The target is a carboxypeptidase regulatory-like domain-containing protein from Planctomycetia.

Target sequence: MHKQLFVLLLLASLGCAPSAGGPPLITTKGTVTWNGAPLEEGRILFRETAGDKRAYSALIEKGNFTIETTAGNMRVEITASRLIPGKFDTSNITPEPMGEMYIPEKYNSLSELTHDVAKGAPDPAFALTE

Starting minibinder: MLIKFPKLTDEQLRRVVEYFKENYEMLEESPTPEGRPIVLKIKKDDIIYELSIAQKNTLFVERKTEGTNKIYDIIKKILKQ

Backbone model:
Amino acid sequence: MHKQLFVLLLLASLGCAPSAGGPPLITTKGTVTWNGAPLEEGRILFRETAGDKRAYSALIEKGNFTIETTAGNMRVEITASRLIPGKFDTSNITPEPMGEMYIPEKYNSLSELTHDVAKGAPDPAFALTE
Amino acid sequence: MLIKFPKLTDEQLRRVVEYFKENYEMLEESPTPEGRPIVLKIKKDDIIYELSIAQKNTLFVERKTEGTNKIYDIIKKILKQ
Repeated sequence: MHKQLFVLLLLASLGCAPSAGGPPLITTKGTVTWNGAPLEEGRILFRETAGDKRAYSALIEKGNFTIETTAGNMRVEITASRLIPGKFDTSNITPEPMGEMYIPEKYNSLSELTHDVAKGAPDPAFALTE
Repeated sequence: MLIKFPKLTDEQLRRVVEYFKENYEMLEESPTPEGRPIVLKIKKDDIIYELSIAQKNTLFVERKTEGTNKIYDIIKKILKQ
């Protein structure tokens, strides 16, 4: 009756060796609003404030983003453009629609937004206003 | 202006990064831990651009200073190769 337990113990000991993996990446899911409504489309950057100063980029869609980064404190930049109805750039042979940057500089080039990335950290919510 | 090129192939992204590293002044490069570039700040003709790579092989391009959007036509040409 005990011989089958012996075989199981041998397999378990062989399978316990740790395997080396790549760098640890942590998934952050969060939200972005603009004047109380979901930001329809934009870009969010996370920039490490210390260490190697790595940067990460993600798409914002319907007020939601998902970004994979290393752990640590991140400076956050949020940028979006919208098309200006009926306006085109005619400096090239083919006219192209004109866009405008409408998120204030205080949320991108001058941003003081931060988030601490850690396993189990609360999901961030960025509420942007004029 | 922020411009988006979605759903690029890994080869298209590699060609874009390689072209701008060779032909533009590199002000900043912020790779992943695996060493792939994610954010590039580049300069040519006194115009500064920021390129960033997001999920689903999405390339964002932002002109940071006043200037033309010539970089947009350059990227379109690279993507057709």

All structures and binding outcomes here are predictions from modeled complexes, not measurements.

In the first candidate, K4N/E34A, the interaction with the target is predicted to be preserved. Binder K4, on strand 1, gives up its salt bridge to target E41, but asparagine hydrogen-bonds to the same residue, which may compensate. Loop position 34 has no steady contact either way. The starting sequence remains the working design.

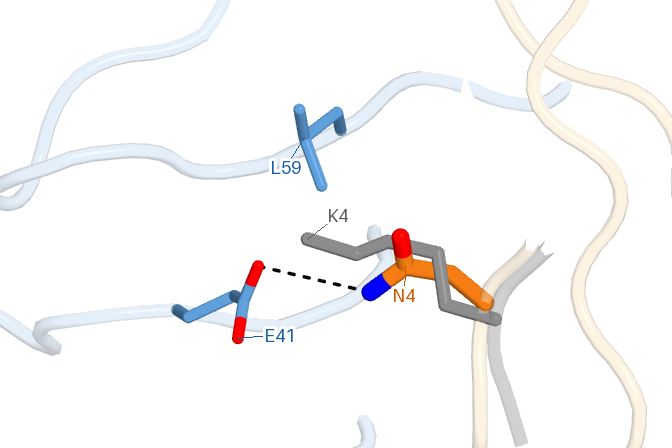
K4N beside target E41 and L59, with the old side chain gray, the new one orange and target residues blue. Dashes in these pictures mark polar contacts in a single prediction; only those that persist from model to model count as bonds in the text.

E50D/A54N is predicted to reduce affinity sharply. Both positions lie on binder strand 4, where E50 forms salt bridges with target R43 and R47, and A54 rests against target S57 and A58. The variant cannot be placed reliably, so there are no new contacts to read. Aspartate may be too short for the arginines, or asparagine too large for the alanine's space.

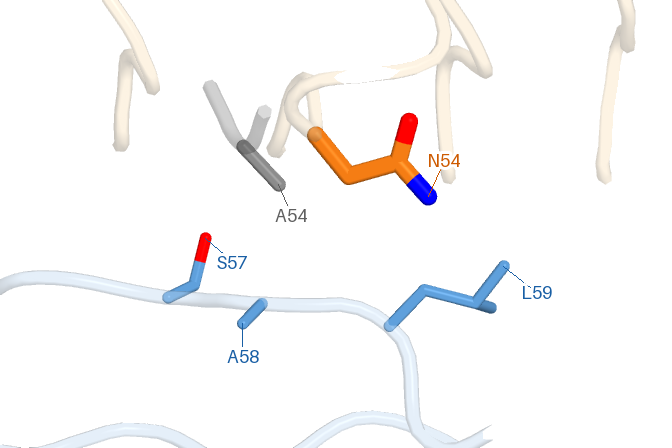
A54N with target S57, A58 and L59.

The calculations indicate that E28R/E50R strongly disfavors complex formation. Binder E28, on strand 2, normally pairs with target R47, so both swaps put positive charge where an acid faced arginine. Repulsion is the natural inference, though no dependable pose emerges to confirm it.

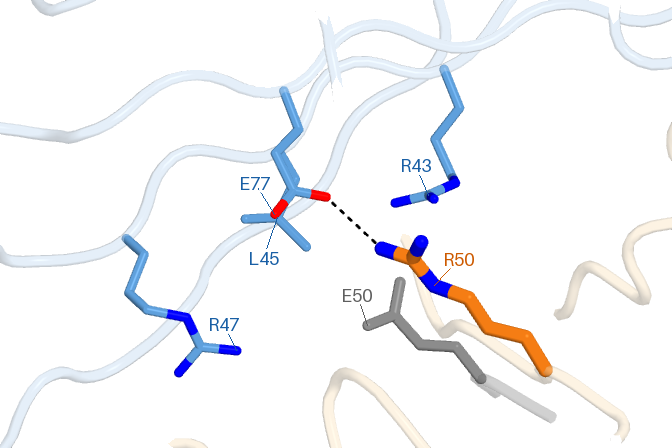
E50R with target R43, L45, R47 and E77.

K4H/P31Y is expected to weaken the complex. Histidine lies against target E41 and L59 without the lysine's salt bridge. On binder strand 2, P31 only grazes target R54, and tyrosine finds no lasting partner. Since the asparagine variant also lacks that salt bridge and holds level, the cause may be the absence of any polar bond to E41, or the loss of proline's rigidity.

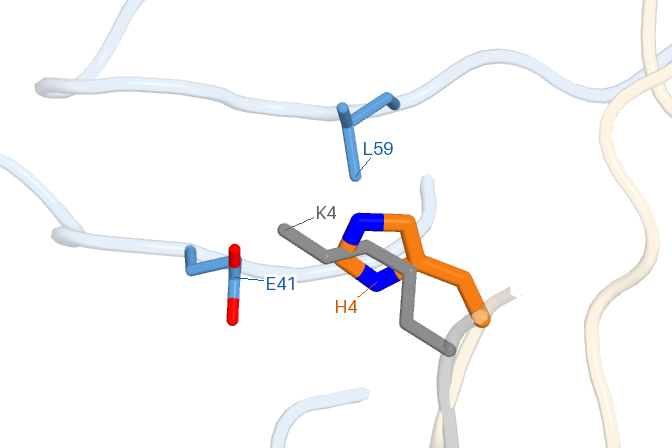
K4H with target E41 and L59.

Against the target, L2D/S30W is predicted to perform worse than the working design. Binder loop residue L2 nestles against target R43 and T79 and makes a backbone hydrogen bond to S81, whereas aspartate only brushes target E41 and S81. On strand 2, tryptophan extends the serine's contact with target A55 to L45 and R47, but the pose shifts and binder M1 leaves target G99. The added bulk or the loosened N-terminus could be responsible.

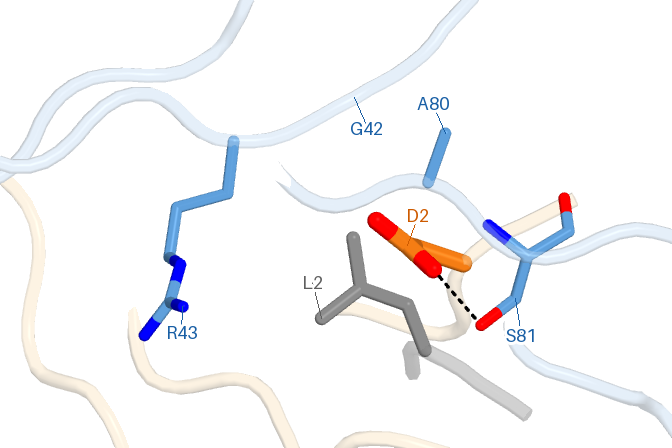
L2D with target G42, R43, A80 and S81, the old binder laid onto the new pose.

In the S52T/Y72Q variant, the modeled interaction is strengthened. On binder strand 4, S52 hydrogen-bonds to target S57, while threonine instead bonds to R43 and sits against it. Its extra methyl group and preference for strands plausibly help. Binder Q55 gains a backbone pairing with target S57 and contact with I67, although binder E62 loses its salt bridge to R43. Q72, on helix 2, just reaches target E96, where tyrosine had no steady contact. Neither swap is tested alone, and both enter the working design.

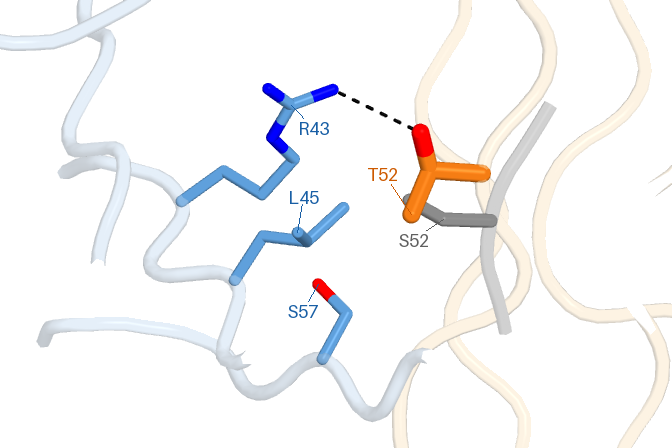
S52T with target R43, L45 and S57.

A54E/D73L is strongly affinity-reducing in the prediction, with no trustworthy pose. Leucine removes a helix 2 charge that lies near the like charge of target E96, which ought to be harmless. Suspicion therefore falls on forcing glutamate into the alanine's place against target S57 and A58. Both enlargements of A54 fare badly, though each comes with another swap.

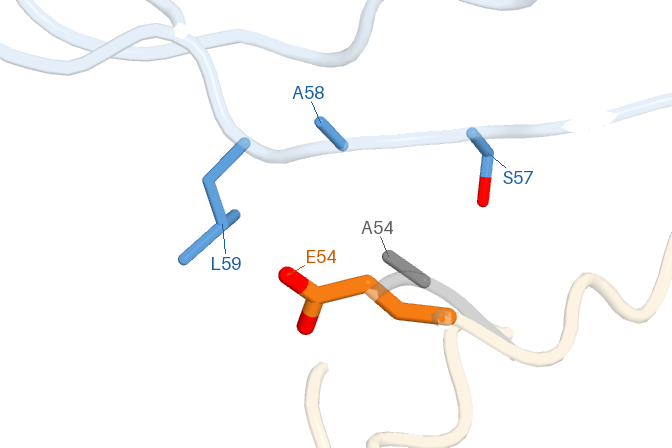
A54E with target S57, A58 and L59.

By calculation, E34D/D73E heavily disfavors the complex. Binder position 34 loses a faint contact with target G21, and position 73 goes from neighboring target E96 to skimming N92. The pose moves, and binder L2 loses target T79 and S81 and takes up with E41. These local contacts do not explain why such conservative swaps have so large an effect.

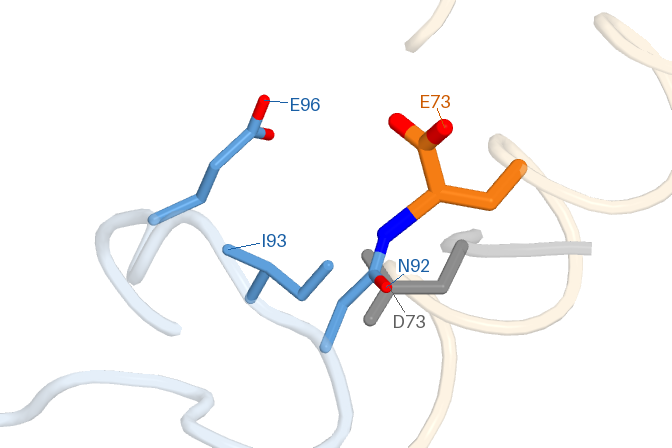
D73E with target N92, I93 and E96.

Q55E/E62Q is expected to loosen the complex. Binder loop residue Q55 pairs with the backbone of target S57, lies against I67 and E68, and hydrogen-bonds to the E68 backbone. Glutamate moves over to target A58 and L59, perhaps because it lacks glutamine's side-chain hydrogen-bond donor and is repelled by E68. On strand 5, Q62 keeps the old contact with target M101, making position 55 the likelier cause.

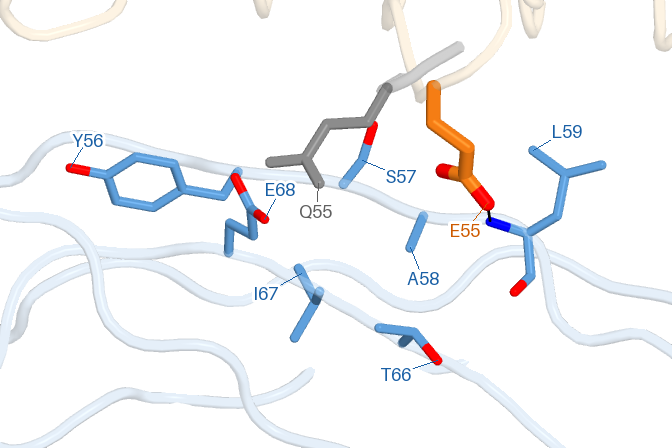
Q55E with target S57, A58, L59, I67 and E68.

S30N/Q55S is predicted to perform far worse than the working design, and its placement is uncertain. Binder S30 has only light contact with target R47 and A55, while Q55 is well connected. Serine is probably too short to reach target I67 and E68, although a larger residue at 30 may also interfere.

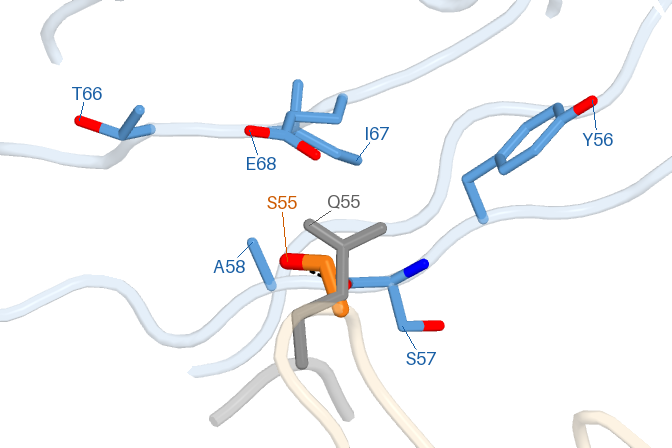
Q55S with target S57, I67 and E68.

With I38W/E62Y, the computed interaction is greatly weakened. Isoleucine on binder strand 3 fits against target A55, which tryptophan hardly reaches. Tyrosine at 62 keeps target M101 and adds T79, just as binder L2 loses T79. The ring may be crowding out the leucine, so a new contact need not be a net gain.

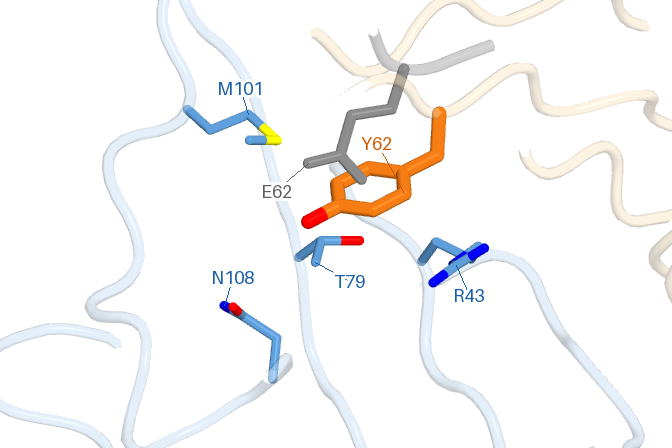
E62Y with target R43, T79, M101 and N108.

E34R/D73W comes out as affinity-neutral in the model. Binder R34 has no steady partner. W73 replaces the like-charge encounter with target E96 with a hydrogen bond and close contact, and binder E62 and E66 gain salt bridges to target R43 and K87. Binder L2 loses target T79, however, which may offset those gains. Neither swap is carried forward.

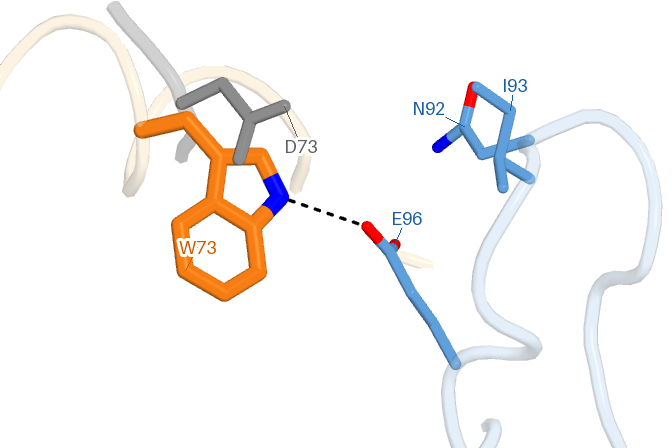
D73W with target N92, I93 and E96.

The calculations indicate that T32D/P33G strongly favors complex formation. In this binder loop, T32 grazes target R54 and P33 leans on it. After the swaps, D32 lies against target Y56 and G33 makes a backbone hydrogen bond to it. Binder P31 also pairs with the backbone of target A55, and binder V39 meets target L45. Glycine has the backbone NH and flexibility that proline lacks, which plausibly lets the loop settle along the target strand. The credit belongs to the pair, and both join the working design.

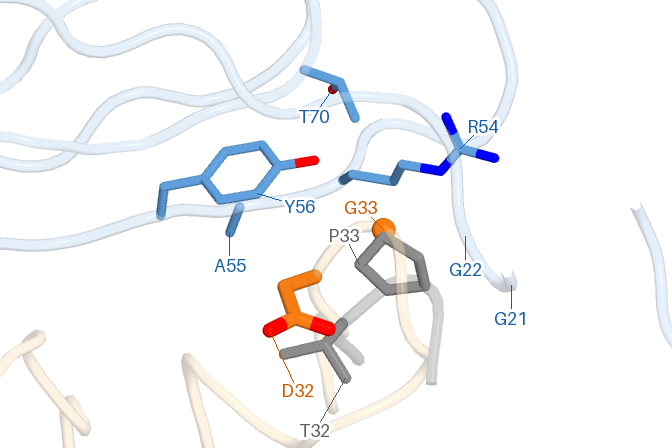
T32D and P33G with target R54, A55 and Y56.

I38A/K64V is expected to weaken the complex. Binder I38 now touches both target A55 and Y56, but alanine reaches only A55, and binder D32 and G33 lose Y56 as well. Loop position 64 has no steady contact before or after. This suggests that the isoleucine helps support the neighboring loop against the target.

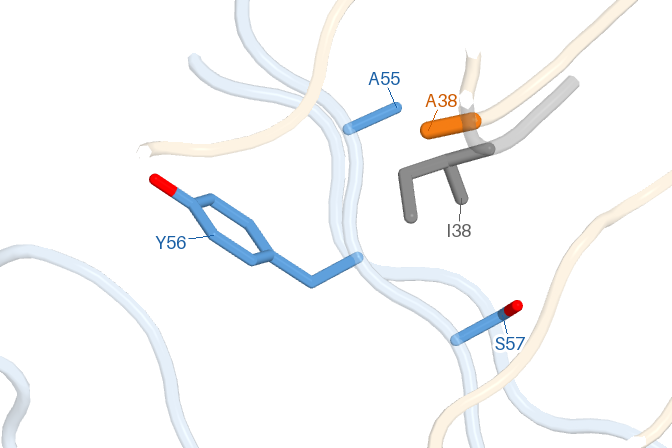
I38A with target A55, Y56 and S57.

F60M/K64V is predicted to fall far below the working design. On binder strand 5, F60 covers target G42, R43 and L59, and methionine gives up G42. V64 now touches target M101, but the pose shifts and the binder's N-terminus loses target G99, T79 and S81. A flexible chain may be a poor substitute for a flat ring on this surface.

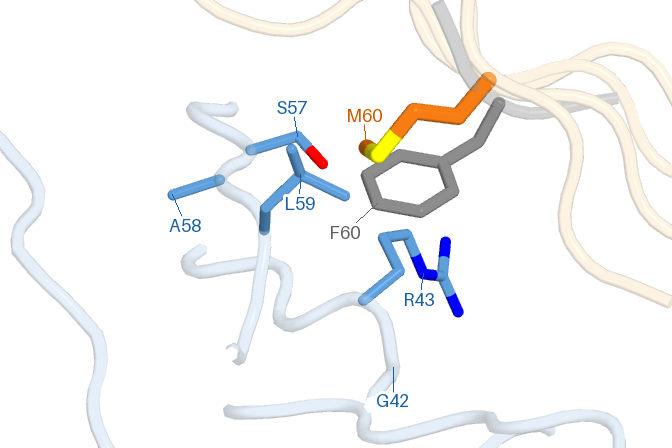
F60M with target G42, R43 and L59.

In the D32I/T68N variant, the predicted interaction is much weaker. Binder I32 loses target Y56, and loop residue N68 loses the threonine's faint contacts with target S91 and N92. Binder E28 and S30 also release target R47, and P31 no longer pairs with target A55. These losses cluster next to position 32, so a branched hydrophobic residue probably disturbs that loop.

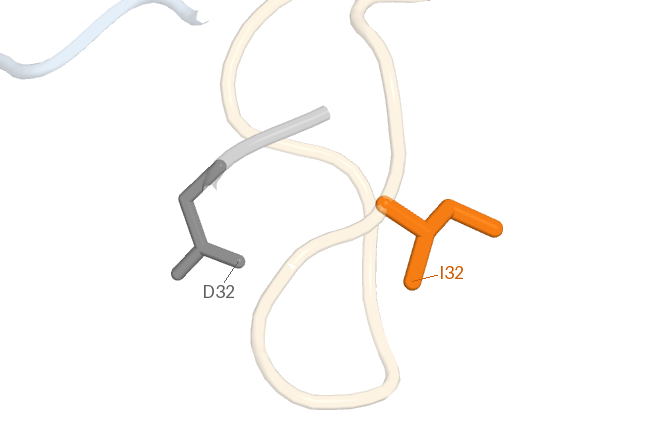
D32I, with the old binder laid onto the new pose and no target residue close enough to draw.

T52S/F60M is modeled as a large loss of affinity. Binder S52 only brushes target R43 and S57, without the threonine's hydrogen bond. M60 touches target R43, A58 and L59 but again misses G42, and binder L2 again loses target T79. The repeated pattern implicates the loss of phenylalanine, leaving the serine's share unclear.

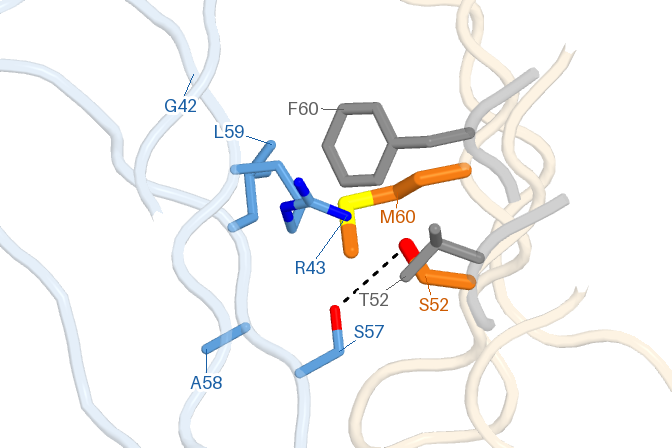
T52S and F60M with target G42, R43, S57, A58 and L59.

The best design overall carries T32D/P33G/S52T/Y72Q. It is predicted to bind far better than the start, with a confidently modeled interface.

Final sequence: MLIKFPKLTDEQLRRVVEYFKENYEMLEESPDGEGRPIVLKIKKDDIIYELTIAQKNTLFVERKTEGTNKIQDIIKKILKQ

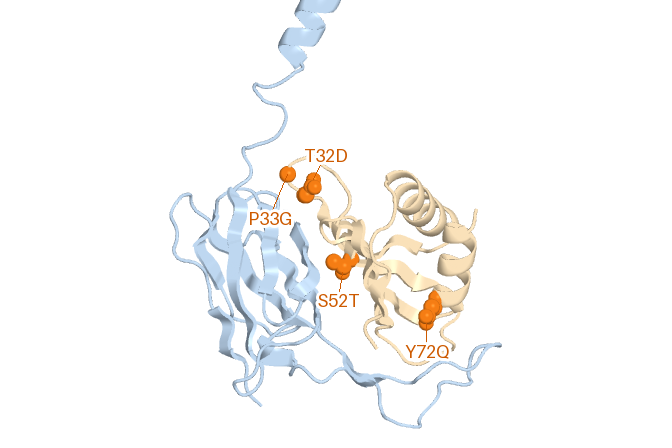
The final complex, with the target pale blue, the binder pale orange and side chains that differ from the start as orange spheres.

For this target, the predictions favor a binder that follows the A55 to L59 strand closely and hydrogen-bonds to its backbone. That means binder P31, D32 and G33 along target A55 and Y56, a medium hydrophobic residue such as I38 in support, a small residue at 54, and glutamine at 55 reaching target I67 and E68. Around target R43 and R47, they favor glutamates at binder 28 and 50, threonine at 52 and an aromatic ring at 60, with leucine at 2 against target T79 and M101. Binder position 4 appears to accept lysine or asparagine opposite target E41, while 34 and 73 tolerate some swaps but not every combination.

Since all swaps come in pairs, the things to avoid are inferences: positive charge facing the arginines, larger side chains at 30, 54 or 62, a much larger or smaller one at 38, an acid at 2 or 55, isoleucine at 32 and methionine at 60.